# Substitutions at the interface of a nanobody with RNF149

The target was the PA domain of the human E3 ubiquitin-protein ligase RNF149.

Target sequence: SSPKEGAHGLVGVPWAPGGDLEGCAPDTRFFVPEPGGRGAAPWVALVARGGCTFKDKVLVAARRNASAVVLYNEERYGNITLPMSHAGTGNIVVIMISYPKGREILELV

Starting nanobody, numbered sequentially along the chain: QLQLVESGGGLVQAGGSMRLSCAASRNIRYYLIGWHRQAPGKQRELVAKILRRLIEYADSVKGRFTISRDNTKNTVYLQMNSLKVEDTAVYYCAAHDFSGSTTYWGQGTQVTVSS

Predicted complex (target, then binder):
């Protein structure tokens, strides 16, 4: 399934001024752990739902060369996953997961 | 609703050290926590931030300031060494909820560095 298949490589977290984890600001940068010195490694952007459209978040992450975008739901929705995003969002895979699954991924960072 | 309380500020001589604390009213494991500062007549600026093991510092404080946290006490610290007069400011703790867009701010603590 999509949640199990979405996390390839390193996890990048939005690192914008002001602490925006939603990945909406056009100048958003991502903090990606160092891959151990072998040049560029694929990484996935871990971004929160909210603040702007899913397409905006994908555009921001794509500008920073993310391989995929993992979107997590708001805490208030518990284990409920986001509706499937449309697969035609360009060259980037988009995976939508529940808030608890997002926390599990953050534990790996 | 998260409440943040800063403490540890005061007067210190240039070259000295000071440790600020930011106590949170609940578990902050999944919050992006930042220290910001605002000097008189200047805009508020980010000093340091932490999310899990990810830490970033403003260039002006790298090598002198260290951010850390103790999840058992729901507290984030800012250790400030080799203080300069230019570090004089009100220091604010901020927390950004991992699940949303809400930012919580403390009331601030004054740090004054005298020459």
């Amino acid at each position: 399934s999509s949640p199990k298949e979405g996390a390839h490589g390193l996890v990048g977290v939005p690192w914008a001024p002001g602490g925006d984890l939603e990945g909406c600001a056009p100048d958003t940068r991502f903090f990606v752990p160092e891959p151990g010195g072998r040049g560029a490694a694929p990484w996935v952007a871990l971004v929160a739902r909210g603040g702007c459209t899913f397409k905006d978040k994908v555009l921001v992450a794509a500008r920073r060369n993310a391989s995929a975008v993992v979107l997590y739901n708001e805490e208030r929705y518990g284990n409920i996953t986001l509706p499937m995003s449309h697969a035609g969002t360009g060259n980037i895979v988009v995976i939508m997961i529940s808030y608890p699954k997002g926390r599990e991924i953050l534990e790996l960072v | 609703q998260l409440q943040l309380v800063e403490s540890g500020g005061g007067l210190v001589q240039a070259g000295g050290s000071m440790r600020l604390s930011c106590a949170a009213s609940r578990n902050i494991r999944y919050y992006l926590i930042g220290w910001h500062r605002q000097a008189p007549g200047k805009q508020r600026e980010l000093v340091a931030k932490i999310l899990r093991r990810l830490i970033e510092y403003a260039d002006s404080v790298k090598g002198r300031f260290t951010i850390s946290r103790d999840n058992t006490k729901n507290t984030v610290y800012l250790q400030m060494n080799s203080l300069k007069v230019e570090d004089t400011a009100v220091y604010y703790c901020a927390a950004h909820d991992f699940s949303g867009s809400t930012t919580y701010w403390g009331q601030g603590t004054q740090v004054t560095v005298s020459s």

Effects on binding were judged from predicted complexes, so structures and outcomes alike were computed rather than measured.

## The binder's CDR loops

Round 1 combined I55T in CDR2 with H96I in CDR3, and predicted binding deteriorated. Neither the starting nanobody nor the variant could be placed reliably on the target, so contacts offered no explanation. The starting design remained the parent sequence, the best so far and the basis for the next substitutions.

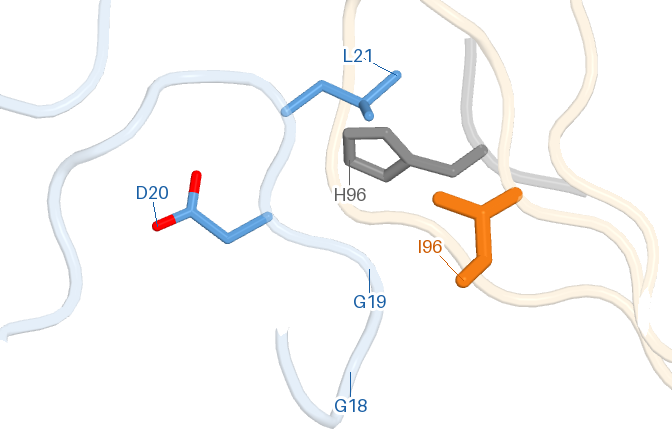
H96I near target G18, G19, D20 and L21, with the old side chain gray, the new one orange and target residues blue. Only one of the repeated predictions is pictured each time, with dashes for its possible hydrogen bonds; the text counts only contacts that most of the models share.

Round 2 tested L54M/F98V, in CDR2 and CDR3, and the prediction was weaker binding. Both sites stayed hydrophobic, although position 98 lost its aromatic ring. The binding mode was still uncertain.

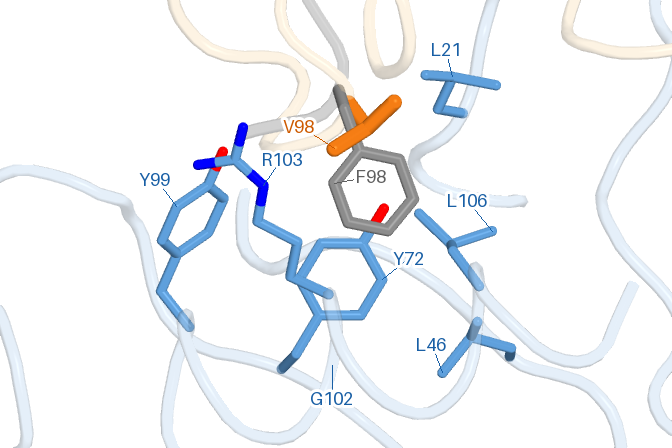
F98V among target L21, L46, Y72, Y99, R103 and L106.

In round 3, the H96E/T103E variant was expected to bind the target worse. It added two acidic side chains to CDR3, whose partners, if any, could not be identified.

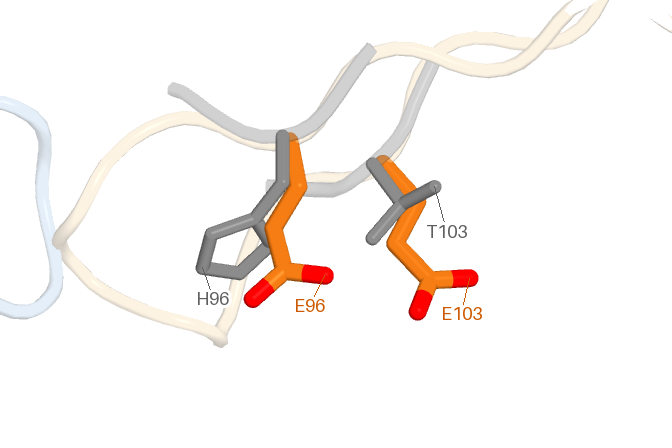
H96E/T103E, with the old binder laid onto the new pose and no target residue close enough to draw.

For E56W/S101H in round 4, modelled binding was essentially unchanged. Introducing bulky rings into CDR2 and CDR3 did not settle the nanobody's position, and the parent sequence was kept.

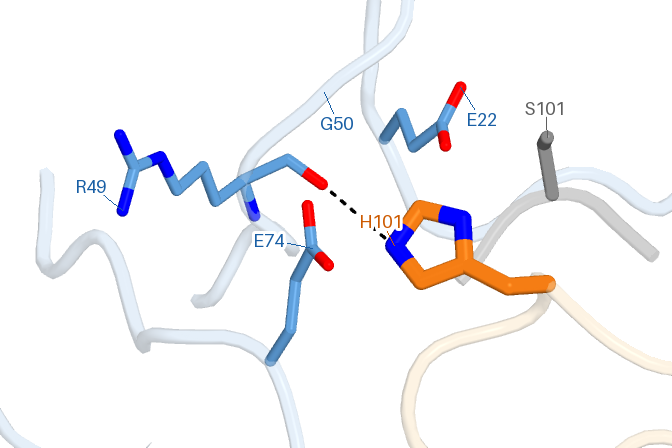
S101H near target E22, R49, G50 and E74.

Round 5 introduced L51M/G100K, and the computed outcome was poorer binding. CDR2 gained a more flexible hydrophobic side chain and CDR3 a positive charge, without a dependable complex emerging.

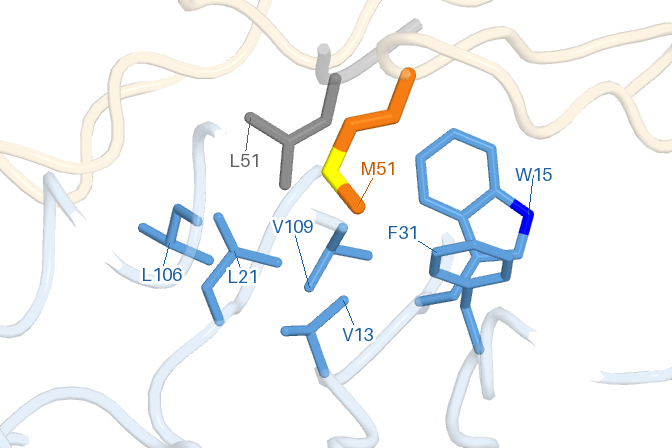
L51M among target V13, W15, L21, F31, L106 and V109.

The K49M/I50F variant of round 6 was predicted to bind less well. It removed a charge from CDR2 and enlarged the adjacent residue, but the placement was too doubtful to interpret either change.

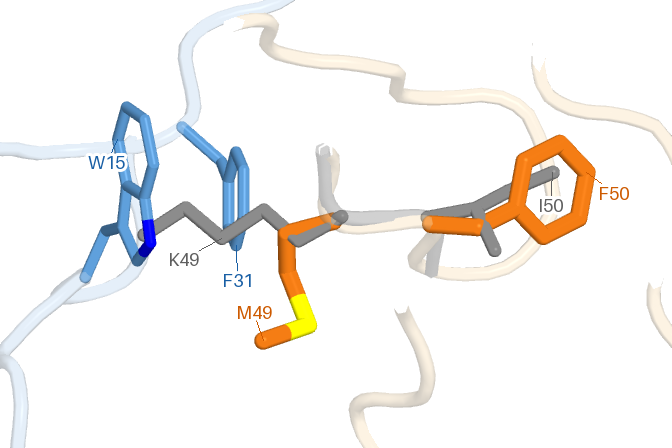
K49M/I50F near target W15 and F31, with the old binder laid onto the new pose.

With H96N/S99K in round 7, expected binding declined. A neutral amide and a lysine in CDR3 left the interface undefined.

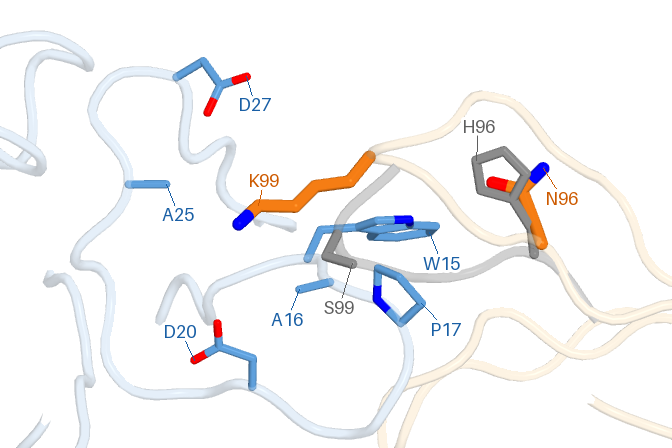
H96N/S99K near target W15, A16, P17 and D20, with the old binder laid onto the new pose.

Round 8 paired R29Y in CDR1 with E56V in CDR2, and the prediction was worse binding. Two charges gave way to more hydrophobic side chains, again with no trustworthy contacts to compare.

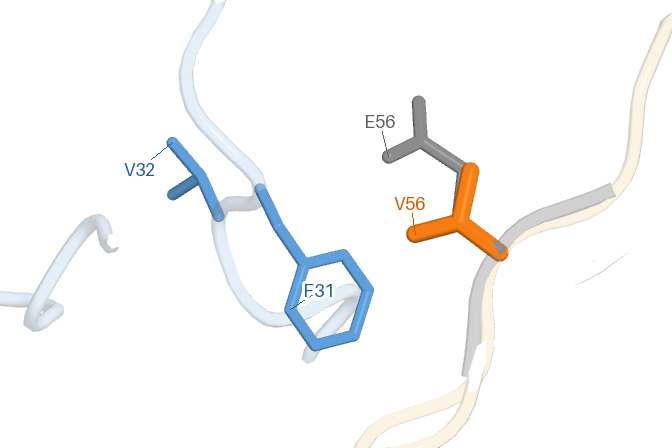
E56V near target F31 and V32, with the old binder laid onto the new pose.

## CDR3 and the end of CDR2

In round 9, the I55S/F98Y variant was modelled as a weaker binder. Each substitution introduced a hydroxyl group, and the orientation on the target stayed unresolved. The starting design was still the parent sequence.

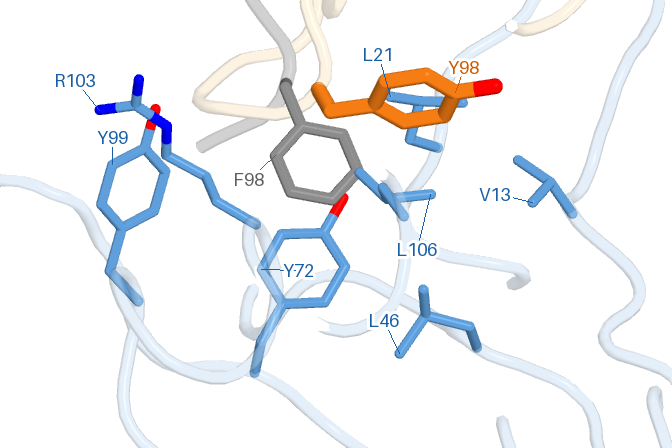
F98Y among target L21, L46, Y72, Y99, R103 and L106.

For the CDR3 pair H96R/D97P in round 10, predicted binding improved greatly. The nanobody now adopted a defined position, with its R96 lying against target G19 and hydrogen-bonding to that residue's backbone, while its P97 only grazed target L21. Arginine plausibly suited this target loop, which offered backbone carbonyls and the acidic D20 and E22. Proline may have stiffened CDR3 while removing an unfavorable negative charge. Neither substitution was tested alone, and both entered the parent sequence.

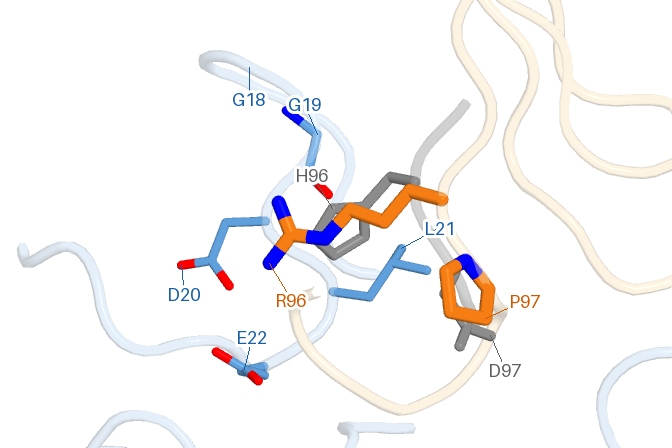
H96R/D97P beside target G18, G19, D20, L21 and E22.

Round 11 tested E56D/S99G, and the computed result was better binding. Binder E56 had both packed against and hydrogen-bonded to target W15, whereas the shorter D56 kept only the packing. Binder S99 had rested on target Y72 and Y99 and bonded to the backbone of E75; G99 made just a backbone-to-backbone hydrogen bond with E75.

Elsewhere, binder R96 exchanged its bond to target G19 for a salt bridge with E22, and binder L51 and F98 lost contact with target L21 and G102, respectively. Glycine may have let CDR3 settle differently, although its effect could not be separated from that of D56. Both were carried forward.

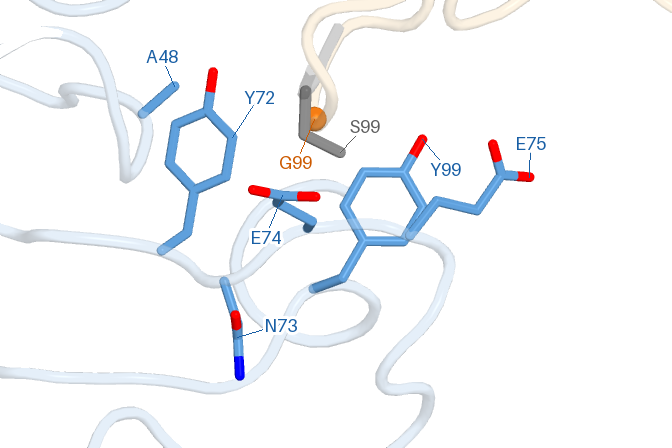
S99G near target A48, Y72, N73, E74, E75 and Y99.

The I55K/G99S variant of round 12 was predicted to bind far worse. Binder I55 had only brushed target W15, while K55 hydrogen-bonded to it through the binder backbone. The restored serine traded the bond with target E75 for bonds to the N73 and E74 backbones, and packed against target Y72, E74 and Y99. Binder K49, L51 and R52 also gained contacts, so the contacts did not readily explain the decline. The parent sequence was retained.

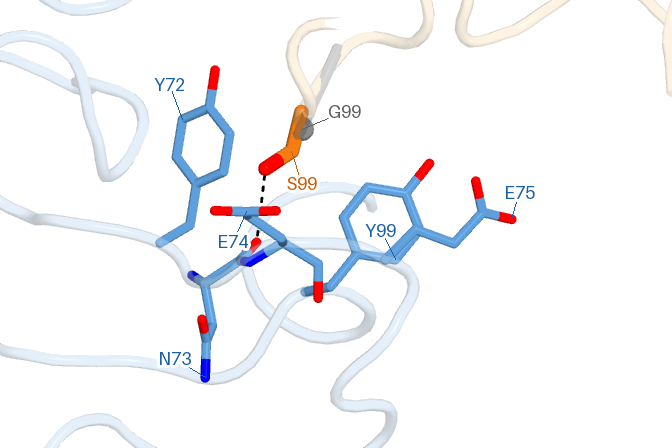
G99S near target Y72, N73, E74, E75 and Y99.

## The middle of CDR2 and the base of CDR3

With L54N/R96S in round 13, modelled binding deteriorated sharply. In the parent sequence, L54 had lain against a hydrophobic patch of target W15, F31 and V109, while R96 had packed against target L21 and paired with E22. The variant could no longer be placed reliably. Asparagine was probably too polar for the patch, and serine had neither the reach nor the charge of arginine. Either could have been responsible, and neither was kept.

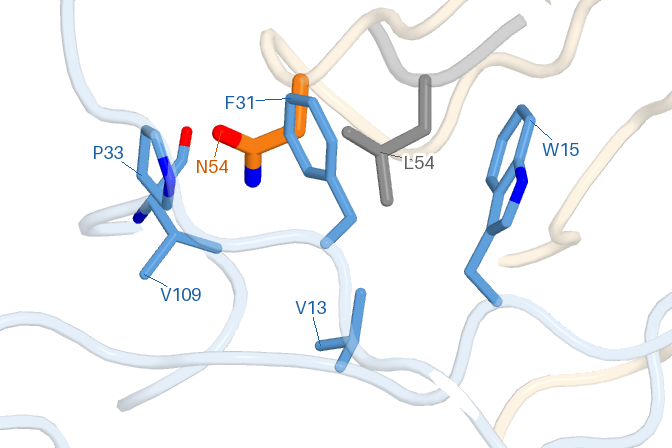
L54N near target V13, W15, F31, P33 and V109.

Round 14 examined R52N/R96Y, and the expected outcome was weaker binding. Binder R52 had packed against L106 and E107 on a target helix and formed a salt bridge with E107. N52 engaged only L106, through packing and a hydrogen bond to its backbone. Binder Y96 gave up target L21 and E22 to lie along G18, G19 and D20, bonding to the G18 backbone.

Binder L32, L51 and L54 all left target W15, although binder Y30, H36 and L46 gained contacts. Losing the salt bridges and disturbing the cluster around W15 may have outweighed those gains. The parent sequence stood.

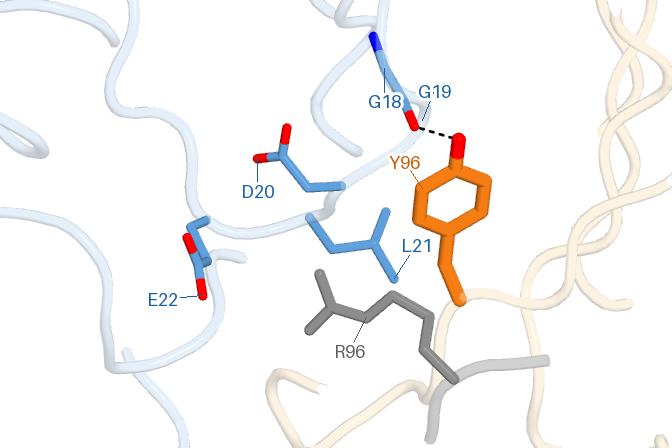
R96Y beside target G18, G19, D20, L21 and E22.

## CDR1 and its surroundings

In round 15, the Y30W/L54M variant was predicted to bind about as well as the parent sequence. Binder W30 kept the tyrosine's packing against target R103 and E107 and added L106, but lost the hydrogen bond to E107. Binder M54 retained target W15, F31 and V109 and also reached V13. Among other shifts, binder R96 gained a salt bridge with target D20, and binder L32 lost target L21.

These exchanges apparently balanced, and the variant was not adopted. Methionine thus seemed tolerable at position 54 here; its poorer showing in round 2 had come with F98V and a different parent sequence.

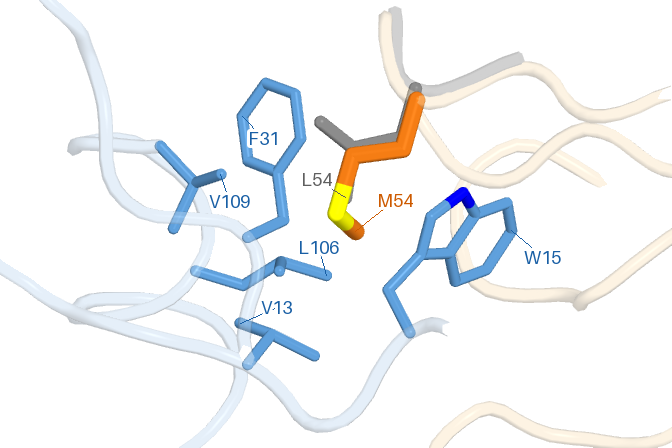
L54M among target V13, W15, F31, L106 and V109.

For R29D/I33V in round 16, predicted binding improved. Binder R29 had formed a salt bridge with target E107, whereas D29 made no persistent contact, and neither residue at position 33 did so. Binder F98 regained target G102 but lost target L46, and binder R52 ceased packing against E107 while keeping its salt bridge. The contacts did not explain the gain, which may have reflected a change in the shape of CDR1. Both substitutions were carried forward.

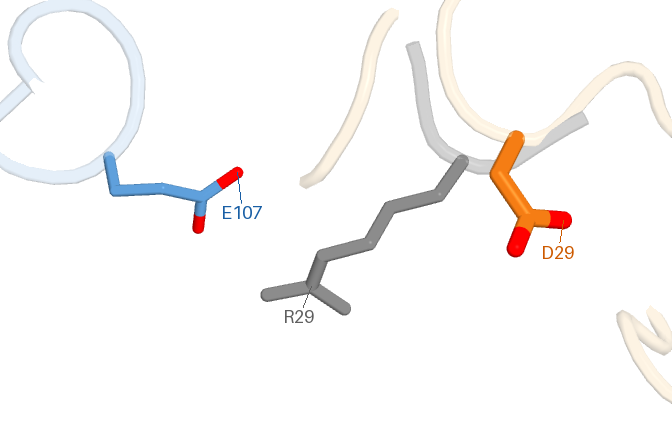
R29D shown with target E107.

## The interface as a whole

The best design overall carried R29D/I33V/E56D/H96R/D97P/S99G. It had a confidently modelled interface and was predicted to bind far better than the starting nanobody.

Final sequence: QLQLVESGGGLVQAGGSMRLSCAASRNIDYYLVGWHRQAPGKQRELVAKILRRLIDYADSVKGRFTISRDNTKNTVYLQMNSLKVEDTAVYYCAARPFGGSTTYWGQGTQVTVSS

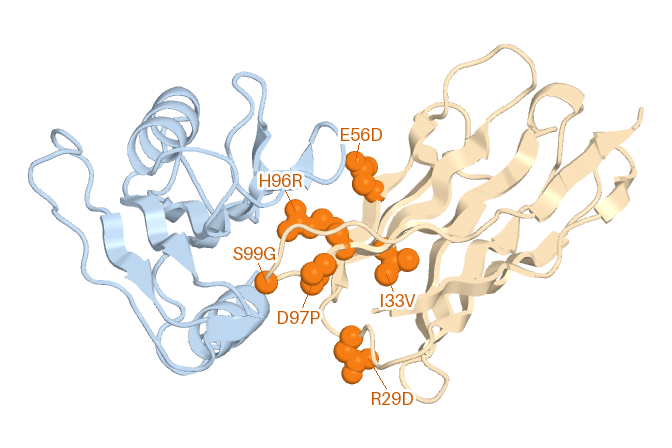
The whole final complex, with the target pale blue, the binder pale orange and side chains that differ from the start as orange spheres.

The predictions favored a hydrophobic cluster of binder L32, L51 and L54 around target W15, extending to target L21, F31, L106 and V109. Binder K49 and D56 also lay against W15, with K49 hydrogen-bonding to the target backbone. Along the target helix, aromatic binder residues Y30 and F98 covered R103 and L106, and F98 also reached target Y72 and Y99. Target E107 was held by hydrogen bonds from binder Y30 and R53 and a salt bridge from R52. In CDR3, the preferred combination was a long, positive side chain at position 96 facing target E22, proline at 97, and glycine at 99 against the target E75 backbone.

The predictions disfavored variants that replaced arginine at binder position 52 or 96, put a polar residue at 54, or changed I55 or F98, and additional contacts did not by themselves mean better expected binding. Because substitutions always came in pairs, these preferences were firmer for combinations than for any single residue.